Designing a nanobody against a putative endonuclease from Betaproteobacteria

The target was a putative endonuclease from Betaproteobacteria, or possibly one domain of it: MAHSDDTPWFLYMIECDNGSIYTGIAVDVASRFQAHMSGKGAKYTRAHKPRELLLAVRYPNRSIASKAEYEFKKLPAKQKRMWIAKGIELAEVQHI

The starting binder was a nanobody of 119 residues: QVQLAETGGGLVQPGGARTLSCAASESVSSLLSIGWYRQAPGKPRELVAEIKKDGGIKYGDSLKGRFTISRDNAANTVNLQMNNLAPEDTALYYCNALALVRGIRILYWGQGTQVTVSS

Here is the predicted structure of the unmutated complex.
Amino acid sequence: MAHSDDTPWFLYMIECDNGSIYTGIAVDVASRFQAHMSGKGAKYTRAHKPRELLLAVRYPNRSIASKAEYEFKKLPAKQKRMWIAKGIELAEVQHI
Amino acid sequence: QVQLAETGGGLVQPGGARTLSCAASESVSSLLSIGWYRQAPGKPRELVAEIKKDGGIKYGDSLKGRFTISRDNAANTVNLQMNNLAPEDTALYYCNALALVRGIRILYWGQGTQVTVSS
């Protein structure tokens, strides 16, 4: 319990073989990506095989990472790719 | 895991100068990029300056050439020299780094240092 509020959580973005961007949050991105690669991650990534883990963004805790995930998922695919290429924190994408 | 620590913020008079420093827990020359963003109250976070691994430098559009970023490999810091400061430069300034960690591009943020420009 002592570390749950202080544990960093990461927003991660995976490019799938159909060109789409799958987004999630995790404490351990490498392990989560391997779960997706092996078909144990999510229904979407079982249907559309993961190709590459494009970027992860470190956040101070799960609550902040969850908010960032929610906002990022609302973006059109083109805007998702622009932000990934720039490496800009997700918070800047909401209603600039 | 990269840790970033900003120093150098504080209160400054209009027209004044200030240097911000960002200490990194890893060699700054090994990062894919490292630099500074700022966020004024009620505004989105914006790029101030970044330095890429190959030495390329990019500045934000609104700075009018008043800011200079430099990398100090001996001190393992990235410094932002700010000149001719004005009230619109008042913001929380964040160090930001992009690292390659076991094949994963990971973006890290510092906690920020406040710069306040007022008489």

All structures and binding effects described here were computed, and none was measured. Residues are numbered sequentially along each chain, without an antibody scheme.

The nanobody bound mainly through CDR3, which lay along a target strand. Its Arg105 and Leu107 hydrogen-bonded to the target backbone at Leu54, Ala56 and Arg58, while Ile104, Ile106, Leu107 and Tyr108 rested on nearby side chains. Framework Arg45 met target Glu92. Each trial was made from, and compared with, the best design so far, called the reference.

1. I106V shortened a CDR3 side chain that lay against target Phe10. Predicted affinity was essentially unchanged, and the starting design remained the reference. In a shifted pose, Val106 touched both Phe10 and target Ala56, suggesting that a smaller β-branched residue could serve equally well.

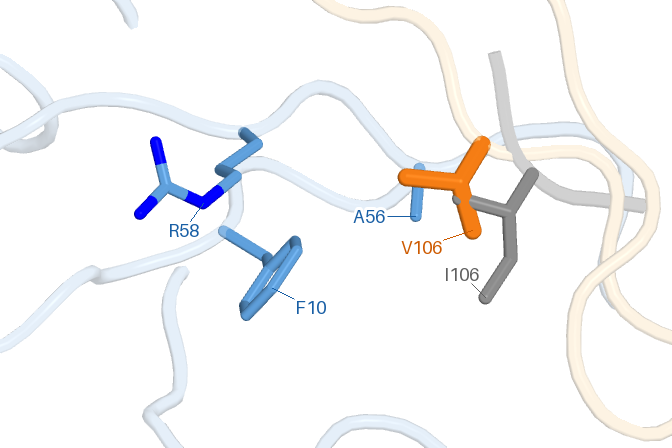
I106V beside target Phe10, Ala56 and Arg58, with the old side chain gray, the new one orange and target residues blue. These views use one predicted model apiece and draw its polar contacts as dashes; the text goes by what most predictions agree on, which may be fewer bonds.

2. E50M replaced a CDR2 glutamate that had no consistent contact with the target. Predicted affinity rose, and the change was carried forward. The pose shifted, with Met50 settling against Leu90 in a target helix and binder Arg105 reaching target Ile88. A flexible, nonpolar side chain probably suited this greasy surface better than a carboxylate.

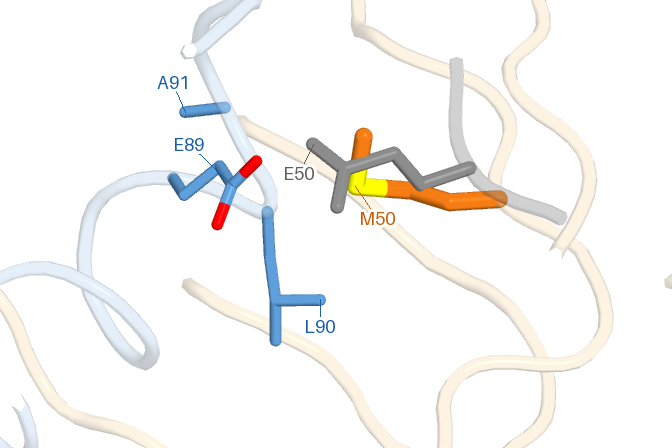
E50M with target Glu89, Leu90 and Ala91.

3. L98W enlarged a CDR3 residue that grazed target Leu55, Gly87, Ile88 and Ala91. The change was predicted to diminish binding and was dropped. Trp98 leaned on Ala91 in a different pose, perhaps because the original arrangement had no room for an indole ring.

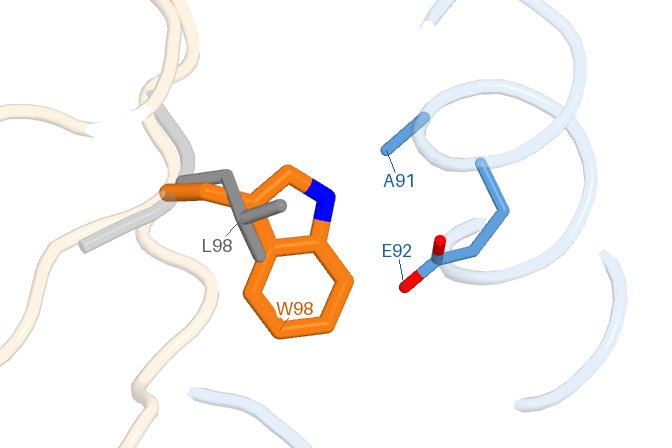
L98W with target Ala91 and Glu92, the old binder laid onto the new pose.

4. L98V made the same lightly touching leucine smaller. Predicted affinity fell, so Leu98 stayed. Val98 had no lasting target contact, and binder Ile106 lost the contact it had in the reference with target Ala56. With both larger and smaller replacements disfavored, leucine seemed well matched to the space.

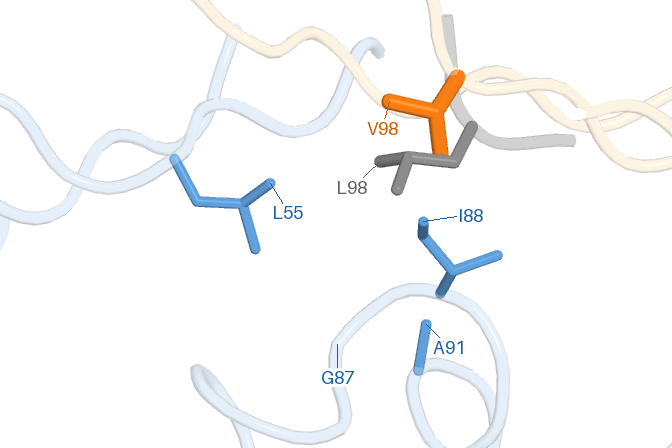
L98V with target Leu55, Gly87, Ile88 and Ala91.

5. L32I altered a CDR1 residue that only brushed target Ala91. Predicted affinity held about level, and the reference stood. Ile32 made no regular contact. Elsewhere, binder Tyr37 hydrogen-bonded to the backbone of target Leu90 and met Glu92, and binder Leu98 pressed on target Ile88. Why these additions brought no gain was unclear.

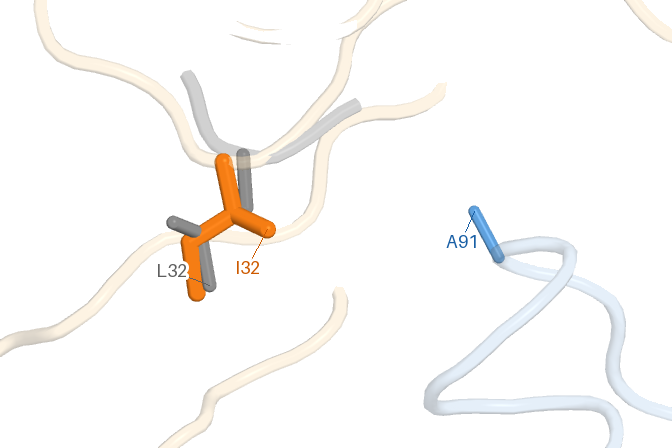
L32I with target Ala91.

6. L32F and K58L together replaced the leucine near target Ala91 and a CDR2 lysine that formed a salt bridge with target Glu89. The pair was predicted to diminish binding and was set aside. Phe32 found no stable contact, and Leu58 merely skimmed target Leu90. Losing the salt bridge was a plausible cost, although neither change was tested alone.

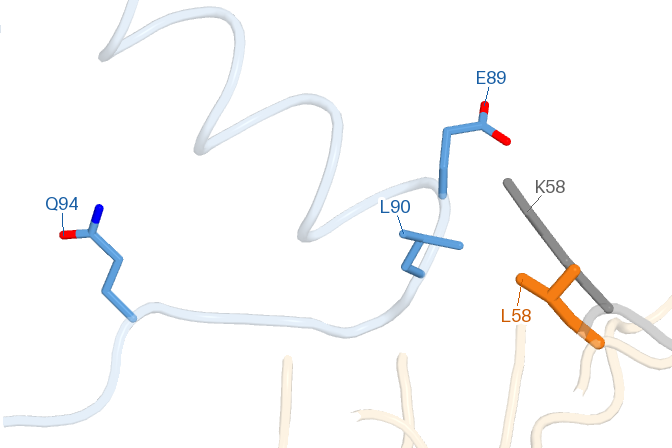
K58L with target Glu89, Leu90 and Gln94.

7. I106N put a polar amide in place of the CDR3 isoleucine that contacted target Phe10 and Ala56. Predicted affinity fell sharply, and Ile106 was retained. The complex could not be modelled with confidence. Asparagine lacks the β-branching that favors an extended backbone and offers little nonpolar surface to a phenyl ring, either of which may have mattered.

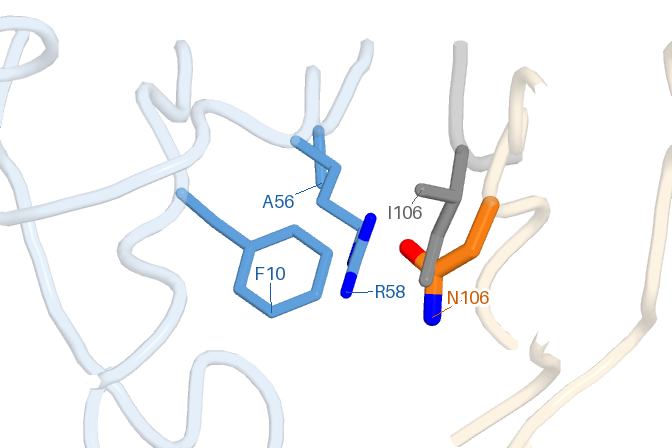
I106N with target Phe10, Ala56 and Arg58.

8. I104V trimmed a CDR3 residue that spanned target Ala30, in a helix, and Leu53, in a strand. Predicted affinity fell, leaving the reference in place. Val104 kept Leu53 but lost Ala30, so the extra carbon of isoleucine was probably needed to bridge them.

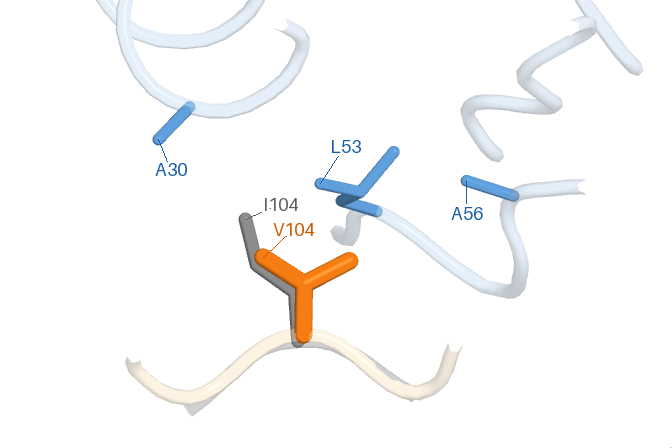
I104V with target Ala30, Leu53 and Ala56.

9. L107T and Y108K changed adjacent CDR3 residues. Leu107 had lain on target Val57 and shared backbone hydrogen bonds with Ala56 and Arg58, while Tyr108 had rested against that arginine. The combination was predicted to diminish binding greatly and was discarded. No reliable pose emerged. Threonine offered less nonpolar surface, and lysine brought a positive charge toward the arginine, but their effects could not be separated.

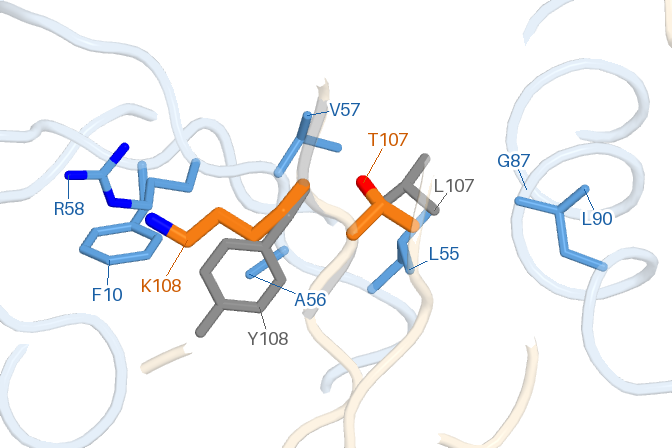
L107T and Y108K laid onto the earlier design's pose, with target Phe10, Ala56, Val57 and Arg58.

10. S33G removed a CDR1 side chain that touched target Leu90, and L98F put a ring at the CDR3 position that grazed target Leu55, Gly87, Ile88 and Ala91. Predicted affinity fell steeply, and neither change was kept. The binder's placement became uncertain. Crowding by phenylalanine would agree with the tryptophan result, but glycine might also have loosened CDR1.

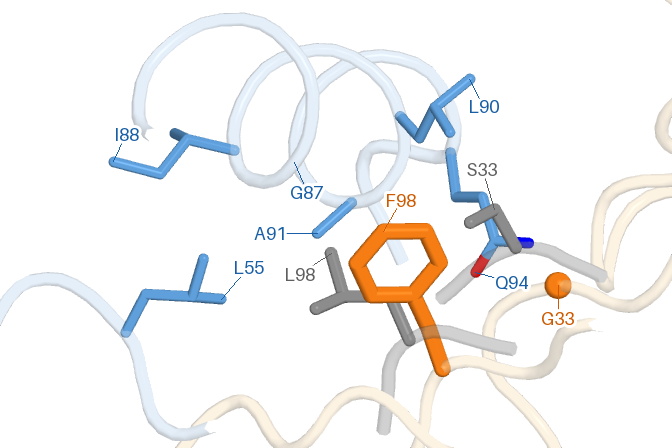
S33G and L98F with target Leu55, Gly87, Ile88, Leu90 and Ala91.

11. Y108I exchanged the aromatic CDR3 residue lying against target Arg58 for an aliphatic one. This was predicted to boost binding, and the variant became the reference. Ile108 still contacted Arg58, while binder Ile106 lost touch with target Ala56. The contacts did not explain the gain, though isoleucine's preference for extended backbones may have helped.

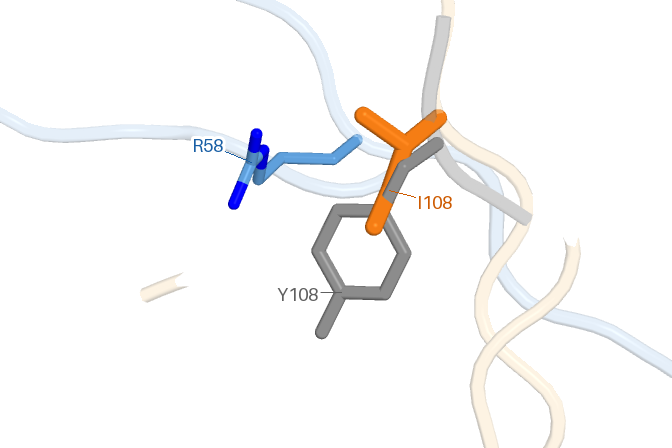
Y108I with target Arg58.

12. L32R in CDR1 and L98V in CDR3 replaced leucines that met target Ala91, the first faintly and the second more firmly. A large fall in predicted affinity followed, and both leucines stayed. No dependable pose was found. L98V alone had cost less in an earlier reference, so the long, charged Arg32 may have added to the penalty.

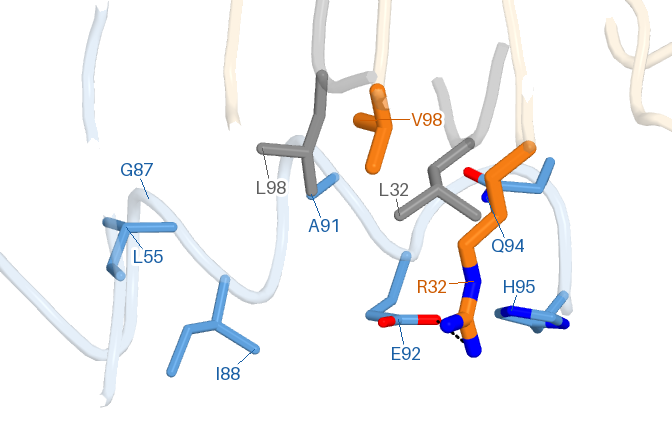
L32R and L98V with target Leu55, Ile88, Ala91 and Glu92.

13. L32H changed the CDR1 residue at the fringe of target Ala91, and I104V again shortened the CDR3 bridge between target Ala30 and Leu53. Together they were predicted to diminish binding and were not adopted. His32 sat against Ala91, but Val104 again held only Leu53. Given trial 8, the valine could have accounted for the decline.

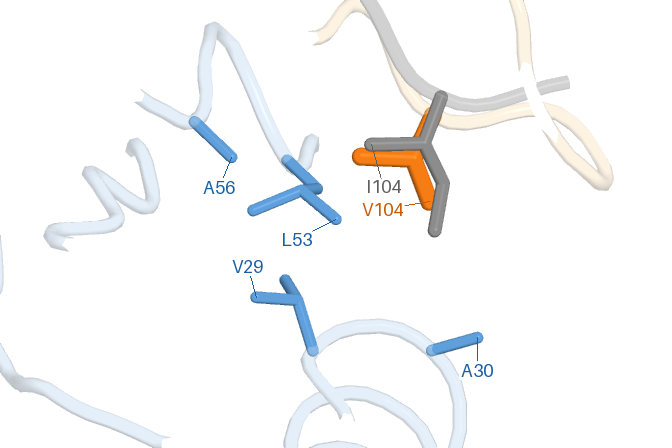
I104V with target Val29, Ala30, Leu53 and Ala56.

14. L107P replaced the CDR3 leucine that covered target Val57 and paired with the backbone of Ala56 and Arg58. Predicted affinity fell markedly, so the reference was unchanged. The model gave no trustworthy pose. Proline has no backbone NH to donate and fits poorly within a strand, so it probably disrupted the pairing.

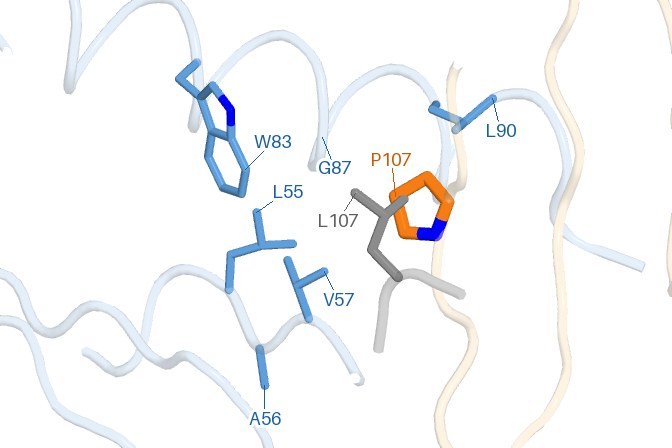
L107P with target Leu55, Ala56, Val57 and Gly87.

15. N96R and I106T changed two CDR3 residues, an asparagine without persistent target contact and the isoleucine against target Phe10. Predicted affinity rose, and both changes entered the reference. Arg96 lightly touched target Gly87 and Leu90, Thr106 contacted Phe10 and Ala56, and binder Arg102 gained a salt bridge with Asp28 in a target loop. Neither change could be credited alone. Threonine is β-branched like isoleucine and valine, which may explain why it was accommodated when asparagine was not.

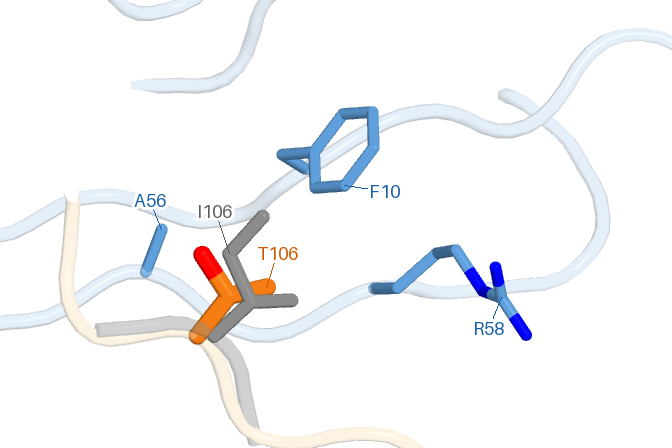
I106T with target Phe10, Ala56 and Arg58.

16. S33N lengthened a CDR1 side chain that by then made only slight contact with target Leu90. Predicted affinity scarcely moved, and Ser33 was kept. Asn33 hydrogen-bonded to the backbone of target Glu89. Binder Met50 and Lys58 also engaged Glu89, the latter through a salt bridge, but Met50 left Leu90. The gains and the loss may have cancelled.

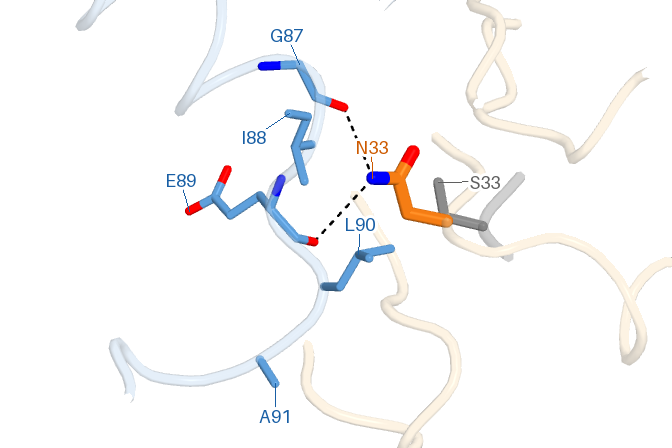
S33N with target Ile88, Glu89 and Leu90.

The best design came from trial 15 and carried E50M, N96R, I106T and Y108I. Its predicted affinity was far above that of the start, and its interface was modelled with confidence.

Its sequence was: QVQLAETGGGLVQPGGARTLSCAASESVSSLLSIGWYRQAPGKPRELVAMIKKDGGIKYGDSLKGRFTISRDNAANTVNLQMNNLAPEDTALYYCRALALVRGIRTLIWGQGTQVTVSS

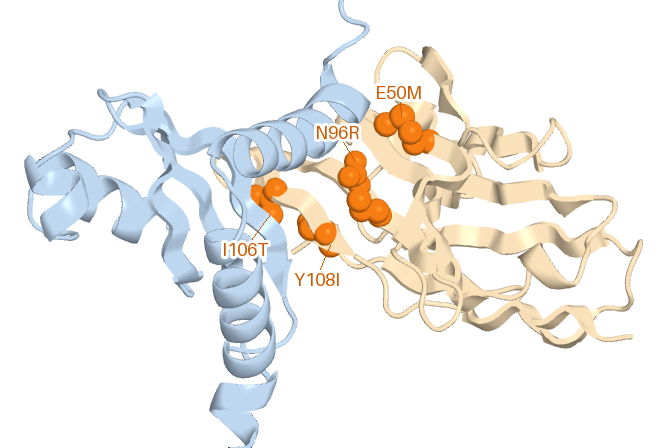
The final complex, with the target pale blue, the binder pale orange and side chains that differ from the start as orange spheres.

The predictions favored a binder whose CDR3 ran alongside the target strand from Leu54 to Arg58, held by backbone hydrogen bonds from Arg105 and Leu107. Along this stretch, they favored isoleucine at 104 to reach target Val29, Ala30 and Leu53, and a β-branched residue at 106 over Phe10 and Ala56. Leucine suited 107, against target Leu55, Val57 and Gly87, and isoleucine was preferred to tyrosine at 108, beside Arg58.

The neighboring target helix favored medium-sized nonpolar partners, with binder Met50 on Leu90 and binder Leu98 on Ile88. Salt bridges from binder Arg102 and Arg105 to target Asp28 and Glu52 accompanied this core, as did hydrogen bonds from the binder's N-terminus to target Arg58, though none was tested directly. The predictions argued against proline at binder position 107, asparagine at 106, a shorter side chain at 104, and either enlarging or shrinking Leu98.